The target is a DUF1543 domain-containing protein from Neisseriales.

Target sequence, possibly a single domain of the protein: MKLFIIHVGYYDYDIGMYELHSQFLVASDTAAAAKAKVMAKDVFKAKQMHIDGIQEINQVEGYSLSLQPSTQHIENKIYNYSEIKAL

Starting antibody Fv, numbered sequentially along each chain (H: marks heavy, L: light, and target residues have no prefix): VH: QVQLQESGPGLVKPSETLSVTCTVSGGSISDSFQLWGWIRQPPGKGLEWIGSINSRGRTFYNPSLKSRVTISVDTSKNQFSLKLSSVTAADTAVYYCARSSLELDPELRVLFLKGIDHWGQGTLVTVSS VL: DIQMTQSPSTLSASVGDSVTITCRASQSIVFLVAWYQQKPGKAPKLLIYKASTLESGVPSRFSGSGSGTEFTLTISSLQPDDFATYYCQQNFRTPRTFGQGTKLEIK

Here is the predicted structure of the unmutated complex.
Amino acid sequence: MKLFIIHVGYYDYDIGMYELHSQFLVASDTAAAAKAKVMAKDVFKAKQMHIDGIQEINQVEGYSLSLQPSTQHIENKIYNYSEIKAL
Amino acid sequence: QVQLQESGPGLVKPSETLSVTCTVSGGSISDSFQLWGWIRQPPGKGLEWIGSINSRGRTFYNPSLKSRVTISVDTSKNQFSLKLSSVTAADTAVYYCARSSLELDPELRVLFLKGIDHWGQGTLVTVSS
Amino acid sequence: DIQMTQSPSTLSASVGDSVTITCRASQSIVFLVAWYQQKPGKAPKLLIYKASTLESGVPSRFSGSGSGTEFTLTISSLQPDDFATYYCQQNFRTPRTFGQGTKLEIK
Repeated sequence: MKLFIIHVGYYDYDIGMYELHSQFLVASDTAAAAKAKVMAKDVFKAKQMHIDGIQEINQVEGYSLSLQPSTQHIENKIYNYSEIKAL
Repeated sequence: QVQLQESGPGLVKPSETLSVTCTVSGGSISDSFQLWGWIRQPPGKGLEWIGSINSRGRTFYNPSLKSRVTISVDTSKNQFSLKLSSVTAADTAVYYCARSSLELDPELRVLFLKGIDHWGQGTLVTVSS
Repeated sequence: DIQMTQSPSTLSASVGDSVTITCRASQSIVFLVAWYQQKPGKAPKLLIYKASTLESGVPSRFSGSGSGTEFTLTISSLQPDDFATYYCQQNFRTPRTFGQGTKLEIK
């Protein structure tokens, strides 16, 4: 089980915005399975997204990644702009 | 706090043009990822989406009204307006101006439209001889 | 155009009850539905968007669920202030259509 970052692009035609980008983090055994998981997401279909890139993340700054299953939900910590400025 | 206030004539003759202006206060009509729109409600009836406009002037209209509707923005006055041509008694309704904001979903990191998060008080426009 | 059909059209309940209002889309709208409350003579008020996200300042007794074509608004432990008309709206594609409304009346 590996960590993938799936880079996506989309337009919001109902708002008339320029091309927008996002990233999905996916736990998967292969890049192909990670791609399939992202394409199956409701948001991917709703926004008519396209995949721009896939990264398999195995090491960060000398640290090897190991994904461990969890039986409890753990929230990701998200810092807003104001909180970032206070760091 | 963003506030929306409709203004315009409350009485319009058949075959003429209905005109309503929305004045935005407590925020800028040009400053964000927002849609400015018009909703109407005939007395005792449900809500009908008329159309919307973004801060750069791109419009989206209900196809049932498209041939008769014009929505415009005046950034210098912080206002947007509705014109509906060739009105009949069926166009008698309360007219609401509306704001819909984009919000980034923090988990998906995708922009979504919230729905209509700010409404004007509404103004009744009656079409009558 | 995507049609939004609400049921029931009218719902009678007592203070303290829990009620559910349903909204069906004529095609999948994923989760892009909003719910509004409207009291007589007032503008509608946004309650819920993206099917289940509560708008700021809305009491937690309001909740939303659903995806695809079927959506529900649930109001638990009804308060006197909750007797109003409720509308769903799809935000998937223009025209952004509303359901016909559900009037929640005191029994």

All structures and binding effects described here are computed predictions, not measurements.

## Variant 1

H:P106R, in CDR-H3, is predicted to leave binding essentially unchanged. The proline rests against target Ile78, while the arginine finds no lasting partner, which suggests that this contact contributes little. The starting design remains the template.

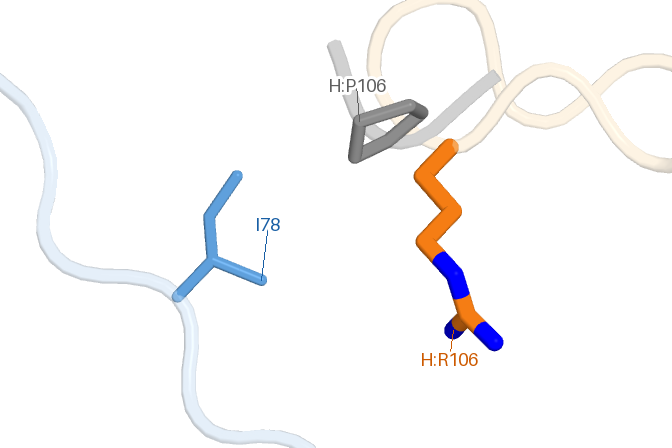
H:P106R near Ile78, with the old side chain in gray, the new one in orange and target residues in blue. These views use one predicted model apiece and draw its polar contacts as dashes; only those that persist from model to model count as bonds in the text.

## Variant 2

H:P106K with H:V110F is predicted to weaken binding sharply, and the pair is dropped. No reliable bound structure emerges. In the template, H:Val110 nestles among Tyr10, Val43, Lys47 and Met49. A phenyl ring may be too bulky there, although the lysine's effect cannot be separated out.

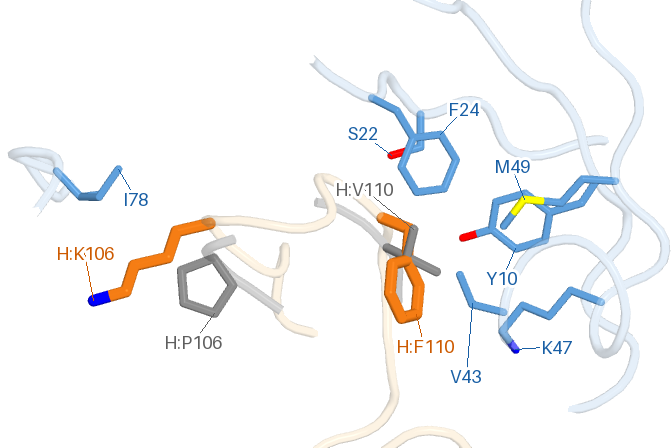
H:V110F and H:P106K with Tyr10, Val43, Lys47, Met49 and Ile78.

## Variant 3

Combining H:R109L, H:V110I, L:I29N and L:T94R is predicted to weaken binding severely, so the template stays. The new contacts cannot be modelled with confidence. H:Arg109 normally hydrogen-bonds to Ser22 through its backbone, next to the well-surrounded H:Val110, whereas L:Thr94 only grazes Asp14 and L:Ile29 has no stable contact. Disruption of CDR-H3 is plausible but unproven.

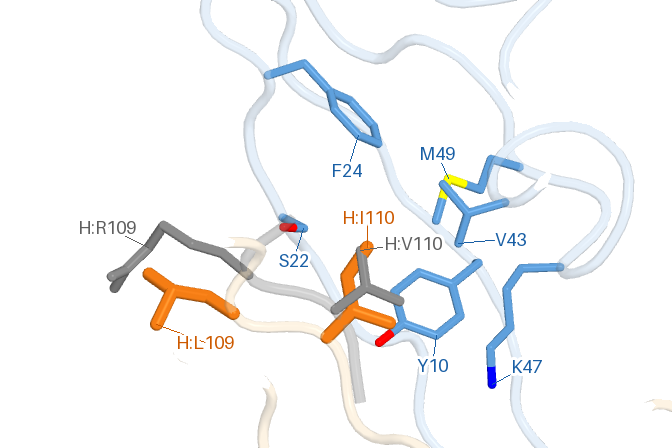
H:V110I and H:R109L with Tyr10, Ser22, Val43, Lys47 and Met49.

## Variant 4

H:F60H, H:E107K, H:V110L and L:F92V together have no clear effect on predicted binding and are not kept. In CDR-H2, H:His60 trades the Ile15 contact for Tyr13 and adds a hydrogen bond to Asp14. Previously unengaged position H:107 now forms a salt bridge with Glu75 and touches Ile78. H:Leu110 keeps Tyr10, Val43 and Met49 but exchanges Lys47 for Ser22.

Meanwhile, the smaller L:Val92 hardly reaches Ala46, L:Val30 loses Ala46, and H:Leu102 loses Met17. The new polar interactions may simply offset the lost packing.

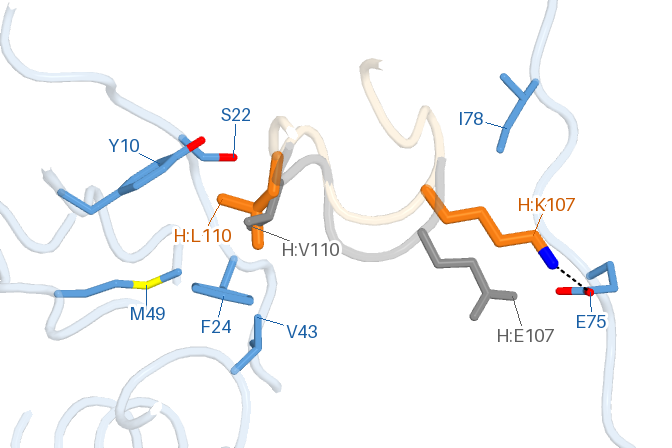
H:V110L and H:E107K with Tyr10, Ser22, Val43, Met49, Glu75 and Ile78.

## Variant 5

On its own, H:L111Y in CDR-H3 is predicted to strengthen binding, and this variant becomes the template. Like the leucine, the tyrosine lies against Leu20 and makes backbone hydrogen bonds to Tyr10 and Lys47. Elsewhere, H:Leu102 gains Asp12 and L:Val30 loses Ala46. The ring may fill the space better or settle the loop, but its unchanged partners do not explain the gain.

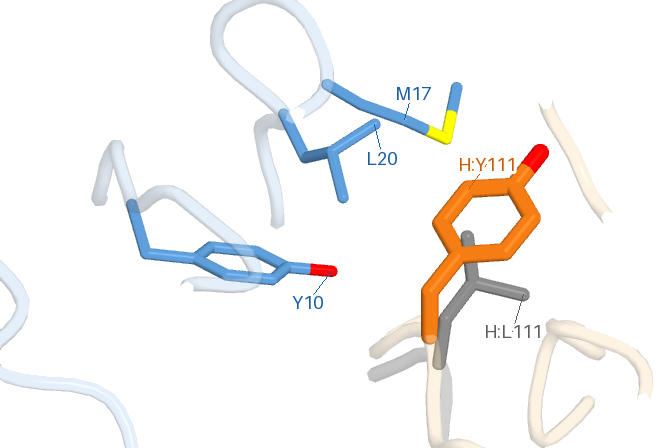
H:L111Y with Tyr10, Met17 and Leu20.

## Variant 6

A large weakening of binding is predicted for H:S32P, H:F33L, H:Y111F and L:F92D, which are discarded. The complex has no dependable model. In the template, both CDR-H1 residues lightly brush Ile15, and L:Phe92 covers Ala46. Proline constrains the backbone, H:111 loses its hydroxyl, and aspartate puts a charge at a nonpolar contact, so several causes are possible.

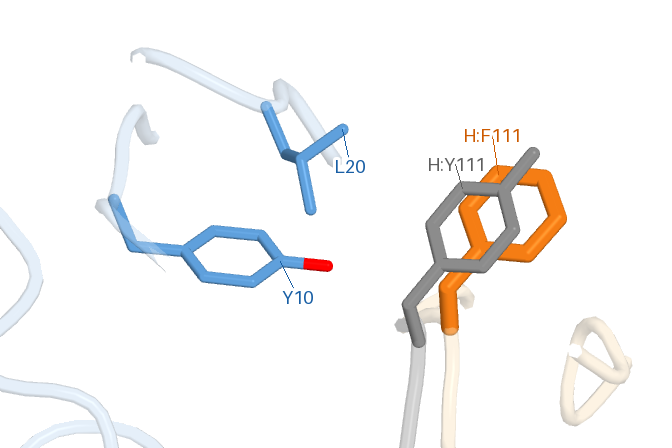
H:Y111F with Tyr10 and Leu20.

## Variant 7

The set H:F60Y, H:V110I, H:F112L and H:L113F is predicted to weaken binding greatly and is set aside. Its placement on the target is uncertain. H:Phe60 had contacted Asp14, while in CDR-H3 H:Val110 and H:Phe112 shared Val43 and Lys47, and H:Leu113 met Ile15. All the replacements resemble the originals, so shape may matter here as well as hydrophobicity. H:V110I also appears in variant 3, but neither variant isolates it.

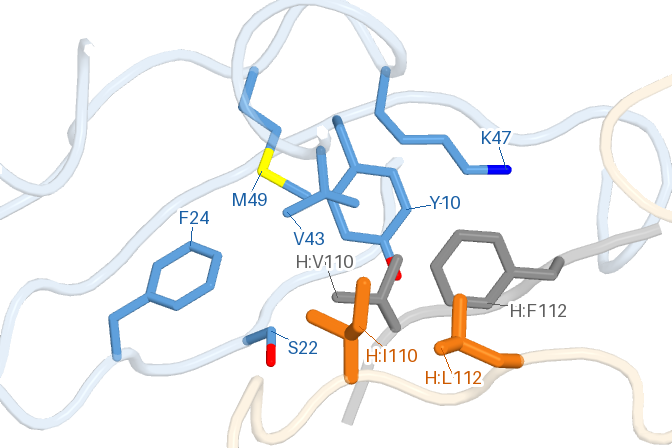
H:V110I and H:F112L with Tyr10, Phe24, Val43, Lys47 and Met49.

## Variant 8

H:Y111W is predicted to weaken binding, so tyrosine stays. Tryptophan preserves the backbone hydrogen bonds and the Leu20 contact, and also leans on Tyr10. However, H:Leu102 loses the Asp12 contact that arrived with the tyrosine. The larger indole may shift its neighbors enough to outweigh its extra packing.

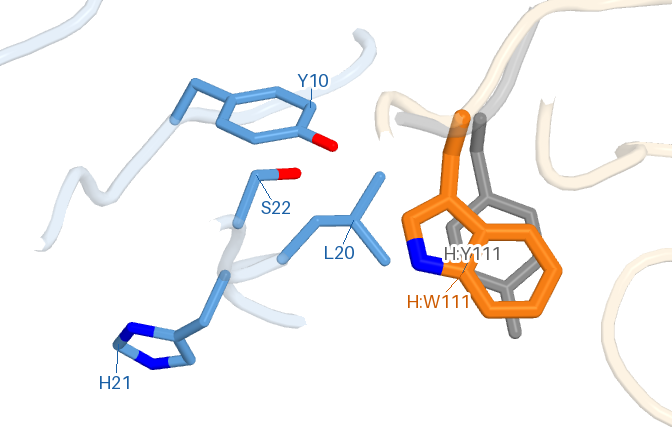
H:Y111W with Tyr10, Leu20, His21 and Ser22.

## Variant 9

With H:L102K and H:L113Y, binding is predicted to weaken drastically, and the template is retained. No trustworthy binding mode is found. Both CDR-H3 leucines had touched Ile15, and H:Leu102 also reached Asp12. Although lysine could in principle pair with that aspartate, adding charge and polarity around the hydrophobic Ile15 may cost more.

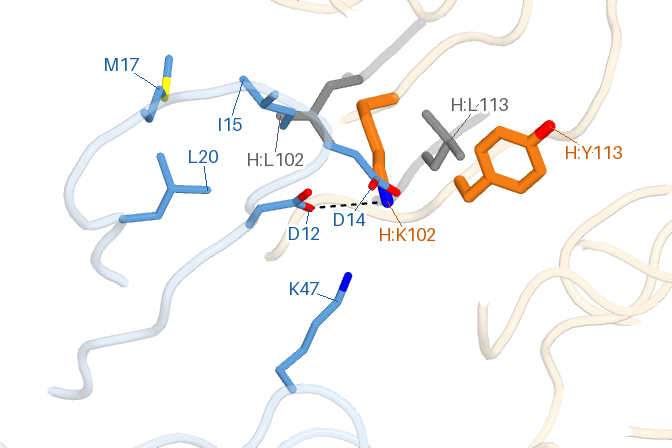
H:L102K and H:L113Y with Asp12, Asp14, Ile15, Met17 and Leu20.

## Variant 10

The pair H:S32K and H:L102Q is predicted to weaken binding and is not carried forward. H:Lys32 only skims Met17, where the serine skimmed Ile15 too. H:Gln102 hydrogen-bonds to Asp12 and touches Met17, but gives up Ile15. As in variant 9, nonpolar contact with Ile15 seems hard to replace with a polar group.

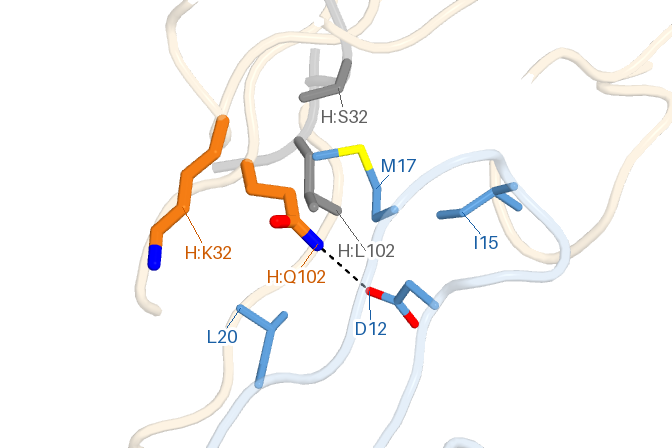
H:L102Q and H:S32K with Asp12, Ile15 and Met17.

## Variant 11

Weaker binding is predicted for H:F33A with H:L108F, leaving the template in place. Alanine removes light CDR-H1 contacts with Ile15 and Tyr18. H:Phe108 meets Phe24 and Val43 and forms a backbone hydrogen bond to Ser22, which the leucine only brushed in the template. CDR-L1 also gains contact with the target's helix at Asp42, Lys45 and Ala46.

In exchange, H:Arg109 loses its backbone bond to Ser22, H:Tyr111 loses its bond to Tyr10, and H:Leu102 leaves Asp12. The bulkier ring may displace CDR-H3, though the alanine could also be responsible.

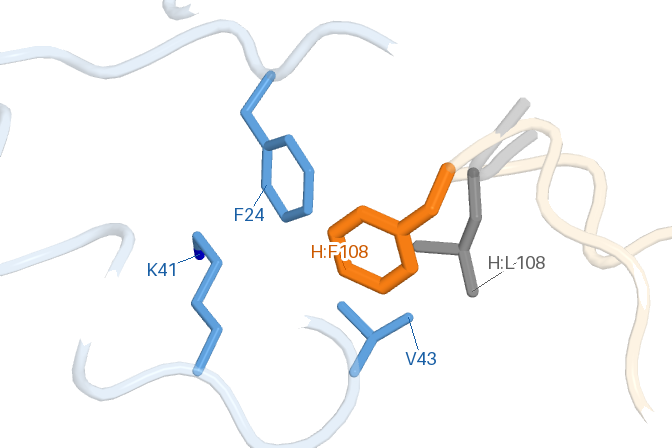
H:L108F with Phe24, Lys41 and Val43.

## Variant 12

H:Y111D plus L:F92I is predicted to weaken binding by a wide margin, and neither is kept. The bound arrangement cannot be resolved. The substitutions remove the rings that lay against Leu20 and Ala46, respectively. A carboxylate beside Leu20 is the likelier problem, since the isoleucine-like valine at L:92 was tolerated in variant 4.

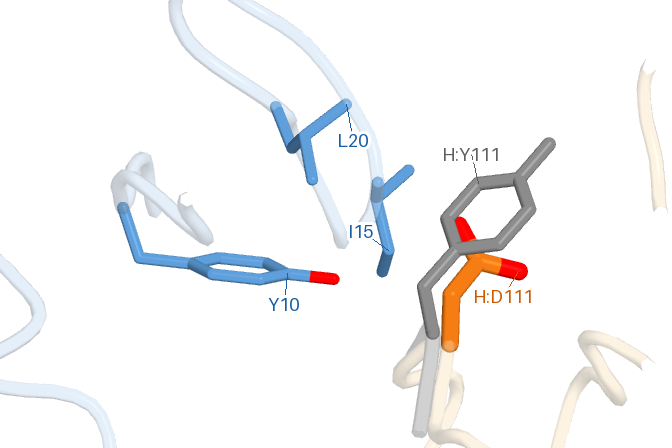
H:Y111D with Tyr10, Ile15 and Leu20.

## Variant 13

Together, H:L102F and L:F92Y are predicted to strengthen binding, giving a new template. H:Phe102 keeps Asp12 and Ile15 and extends to Asp14, while L:Tyr92 holds the Ala46 contact. H:Ser32 now touches Gly16 and forms a backbone-to-backbone hydrogen bond with it, and H:Phe33 settles against Ile15. H:Asn54 and H:Leu113 lose their Ile15 interactions.

A broader nonpolar face at H:102 plausibly suits this target loop, in line with variants 9 and 10, but the two substitutions are not tested separately.

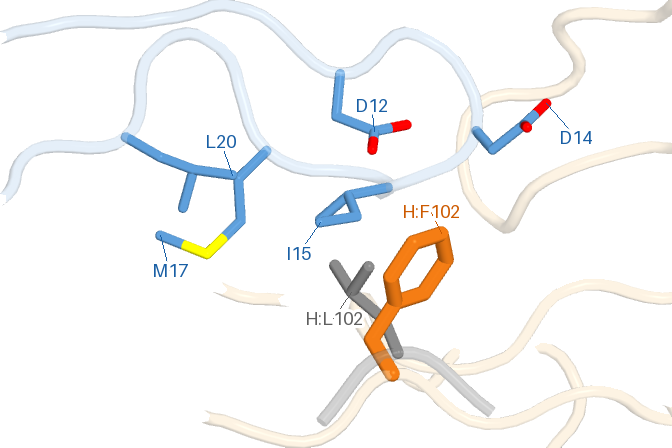
H:L102F with Asp12, Asp14, Ile15 and Met17.

## Variant 14

Applied to this template, H:P106R is predicted to weaken binding and is dropped. Proline and arginine both make only glancing contact with Ile78, so the contacts do not explain the loss. The substitution was neutral in variant 1, suggesting that its effect depends on the surrounding sequence.

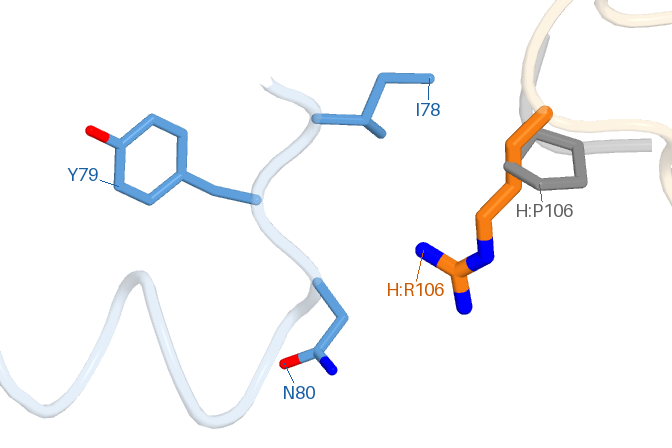
H:P106R with Ile78, Tyr79 and Asn80.

## Variant 15

For H:R109H with L:N91D, the prediction is weaker binding, and the template is unchanged. Histidine keeps the backbone hydrogen bond to Ser22, and neither residue at L:91 in CDR-L3 engages the target steadily. No contact change accounts for the result, though both substitutions make the binder's net charge more negative.

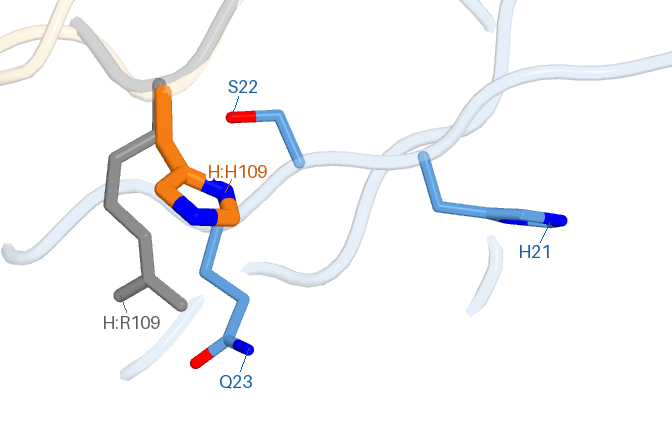
H:R109H with His21, Ser22 and Gln23.

## Variant 16

H:S55M, H:R58M, H:D105L and H:P106R are jointly predicted to strengthen binding, and all enter the template. In CDR-H2, H:Met58 keeps the arginine's Tyr13 contact and adds Gly16 and Met17, while the faint contact at H:55 moves from Gly16 to Ile15. In CDR-H3, H:Leu105 reaches Val43, where the aspartate had no partner. H:Arg106 now lies along Ile78 and hydrogen-bonds to its backbone.

The binder also shifts: H:Leu108 gains Phe24 and Val43, and H:Phe112 gains Ala46, while H:Ser32 loses Gly16 and H:Phe33 loses Met17. Replacing charged side chains with hydrophobic ones near Met17 and Val43 may drive the gain. H:P106R never helped alone, so its new bond probably depends on the accompanying changes.

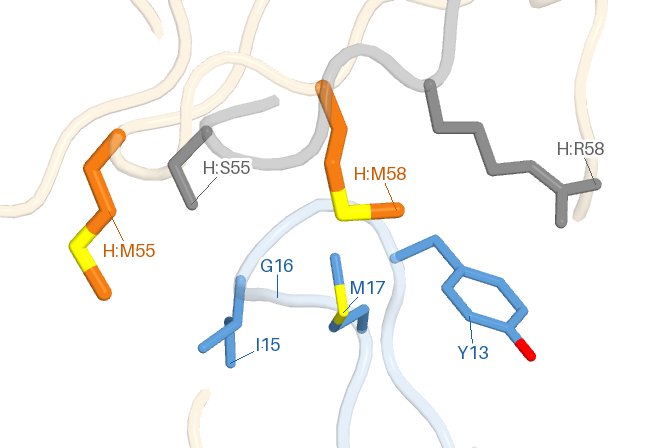
H:R58M and H:S55M with Tyr13, Ile15, Gly16 and Met17.

## Variant 17

Predicted binding stays about level with H:F60M and L:N91D, which are not adopted. Methionine touches Tyr13 as the phenylalanine did, so a ring seems unnecessary at H:60. L:Asp91 again has no stable target contact. Its apparent tolerance here hints that H:R109H caused the loss in variant 15, although the templates differ.

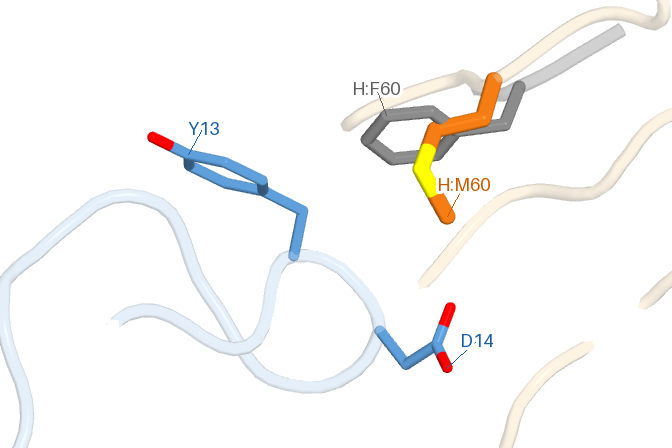
H:F60M with Tyr13 and Asp14.

## Variant 18

H:F33S and H:L35M, both in CDR-H1, are predicted to weaken binding and are not retained. H:Met35 preserves the leucine's contact with Asp14, but the small, polar H:Ser33 no longer reaches Ile15. H:Tyr111 picks up Ile15, apparently without making up the difference. Losing the H:33 ring is the likelier cause, consistent with variant 11.

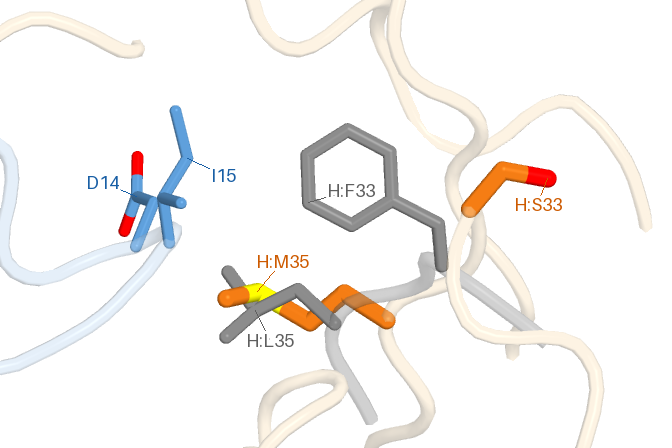
H:L35M and H:F33S with Asp14 and Ile15.

## Final design

The best design is variant 16, carrying H:S55M, H:R58M, H:L102F, H:D105L, H:P106R, H:L111Y and L:F92Y. It is predicted to bind much more strongly than the starting Fv, with moderate confidence in the modelled interface.

Final sequence: VH: QVQLQESGPGLVKPSETLSVTCTVSGGSISDSFQLWGWIRQPPGKGLEWIGSINMRGMTFYNPSLKSRVTISVDTSKNQFSLKLSSVTAADTAVYYCARSSFELLRELRVYFLKGIDHWGQGTLVTVSS VL: DIQMTQSPSTLSASVGDSVTITCRASQSIVFLVAWYQQKPGKAPKLLIYKASTLESGVPSRFSGSGSGTEFTLTISSLQPDDFATYYCQQNYRTPRTFGQGTKLEIK

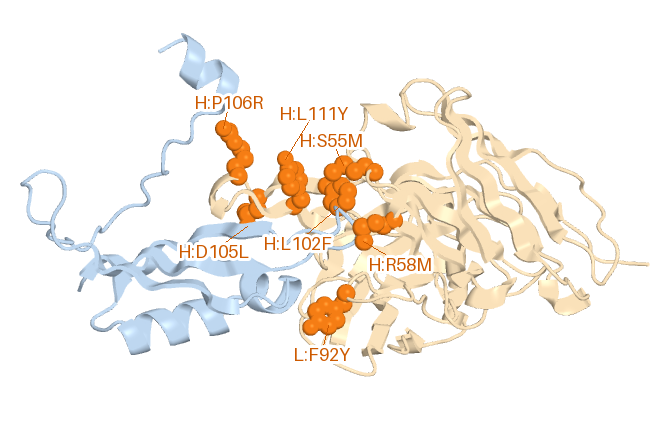
The final complex, with the target in pale blue, the binder in pale orange and side chains that differ from the start as orange spheres.

## What the target wants

Along the target loop from Asp12 to Met17, the predictions favor sizeable nonpolar side chains. H:Phe33 and H:Phe102 cover Ile15, H:Met58 spans Tyr13, Gly16 and Met17, and either phenylalanine or methionine serves at H:60. Polar support comes from the L:Arg96 salt bridge to Asp14 and the H:Asn54 hydrogen bond to the Tyr13 backbone.

At the target's strands and adjoining helix, they favor a hydrophobic CDR-H3 held by backbone hydrogen bonds, from H:Leu108 to Ser22 and H:Tyr111 to Lys47 in the final model. H:Leu105, H:Leu108 and H:Phe112 surround Val43, and H:Val110 sits against Tyr10 and Lys47. Tyrosine is preferred over leucine and tryptophan at H:111, while valine or possibly leucine suits H:110. The light chain covers Ala46 with L:Val30, L:Phe31, L:Leu32 and L:Tyr92. Arginine at H:106 looks useful only when it can reach the Ile78 backbone.

The predictions argue against small residues at H:33, polar or charged ones at H:102, aspartate at H:111 or L:92, and extensive reshaping of H:108 to H:113. These cautions come from combined substitutions, so individual contributions remain uncertain.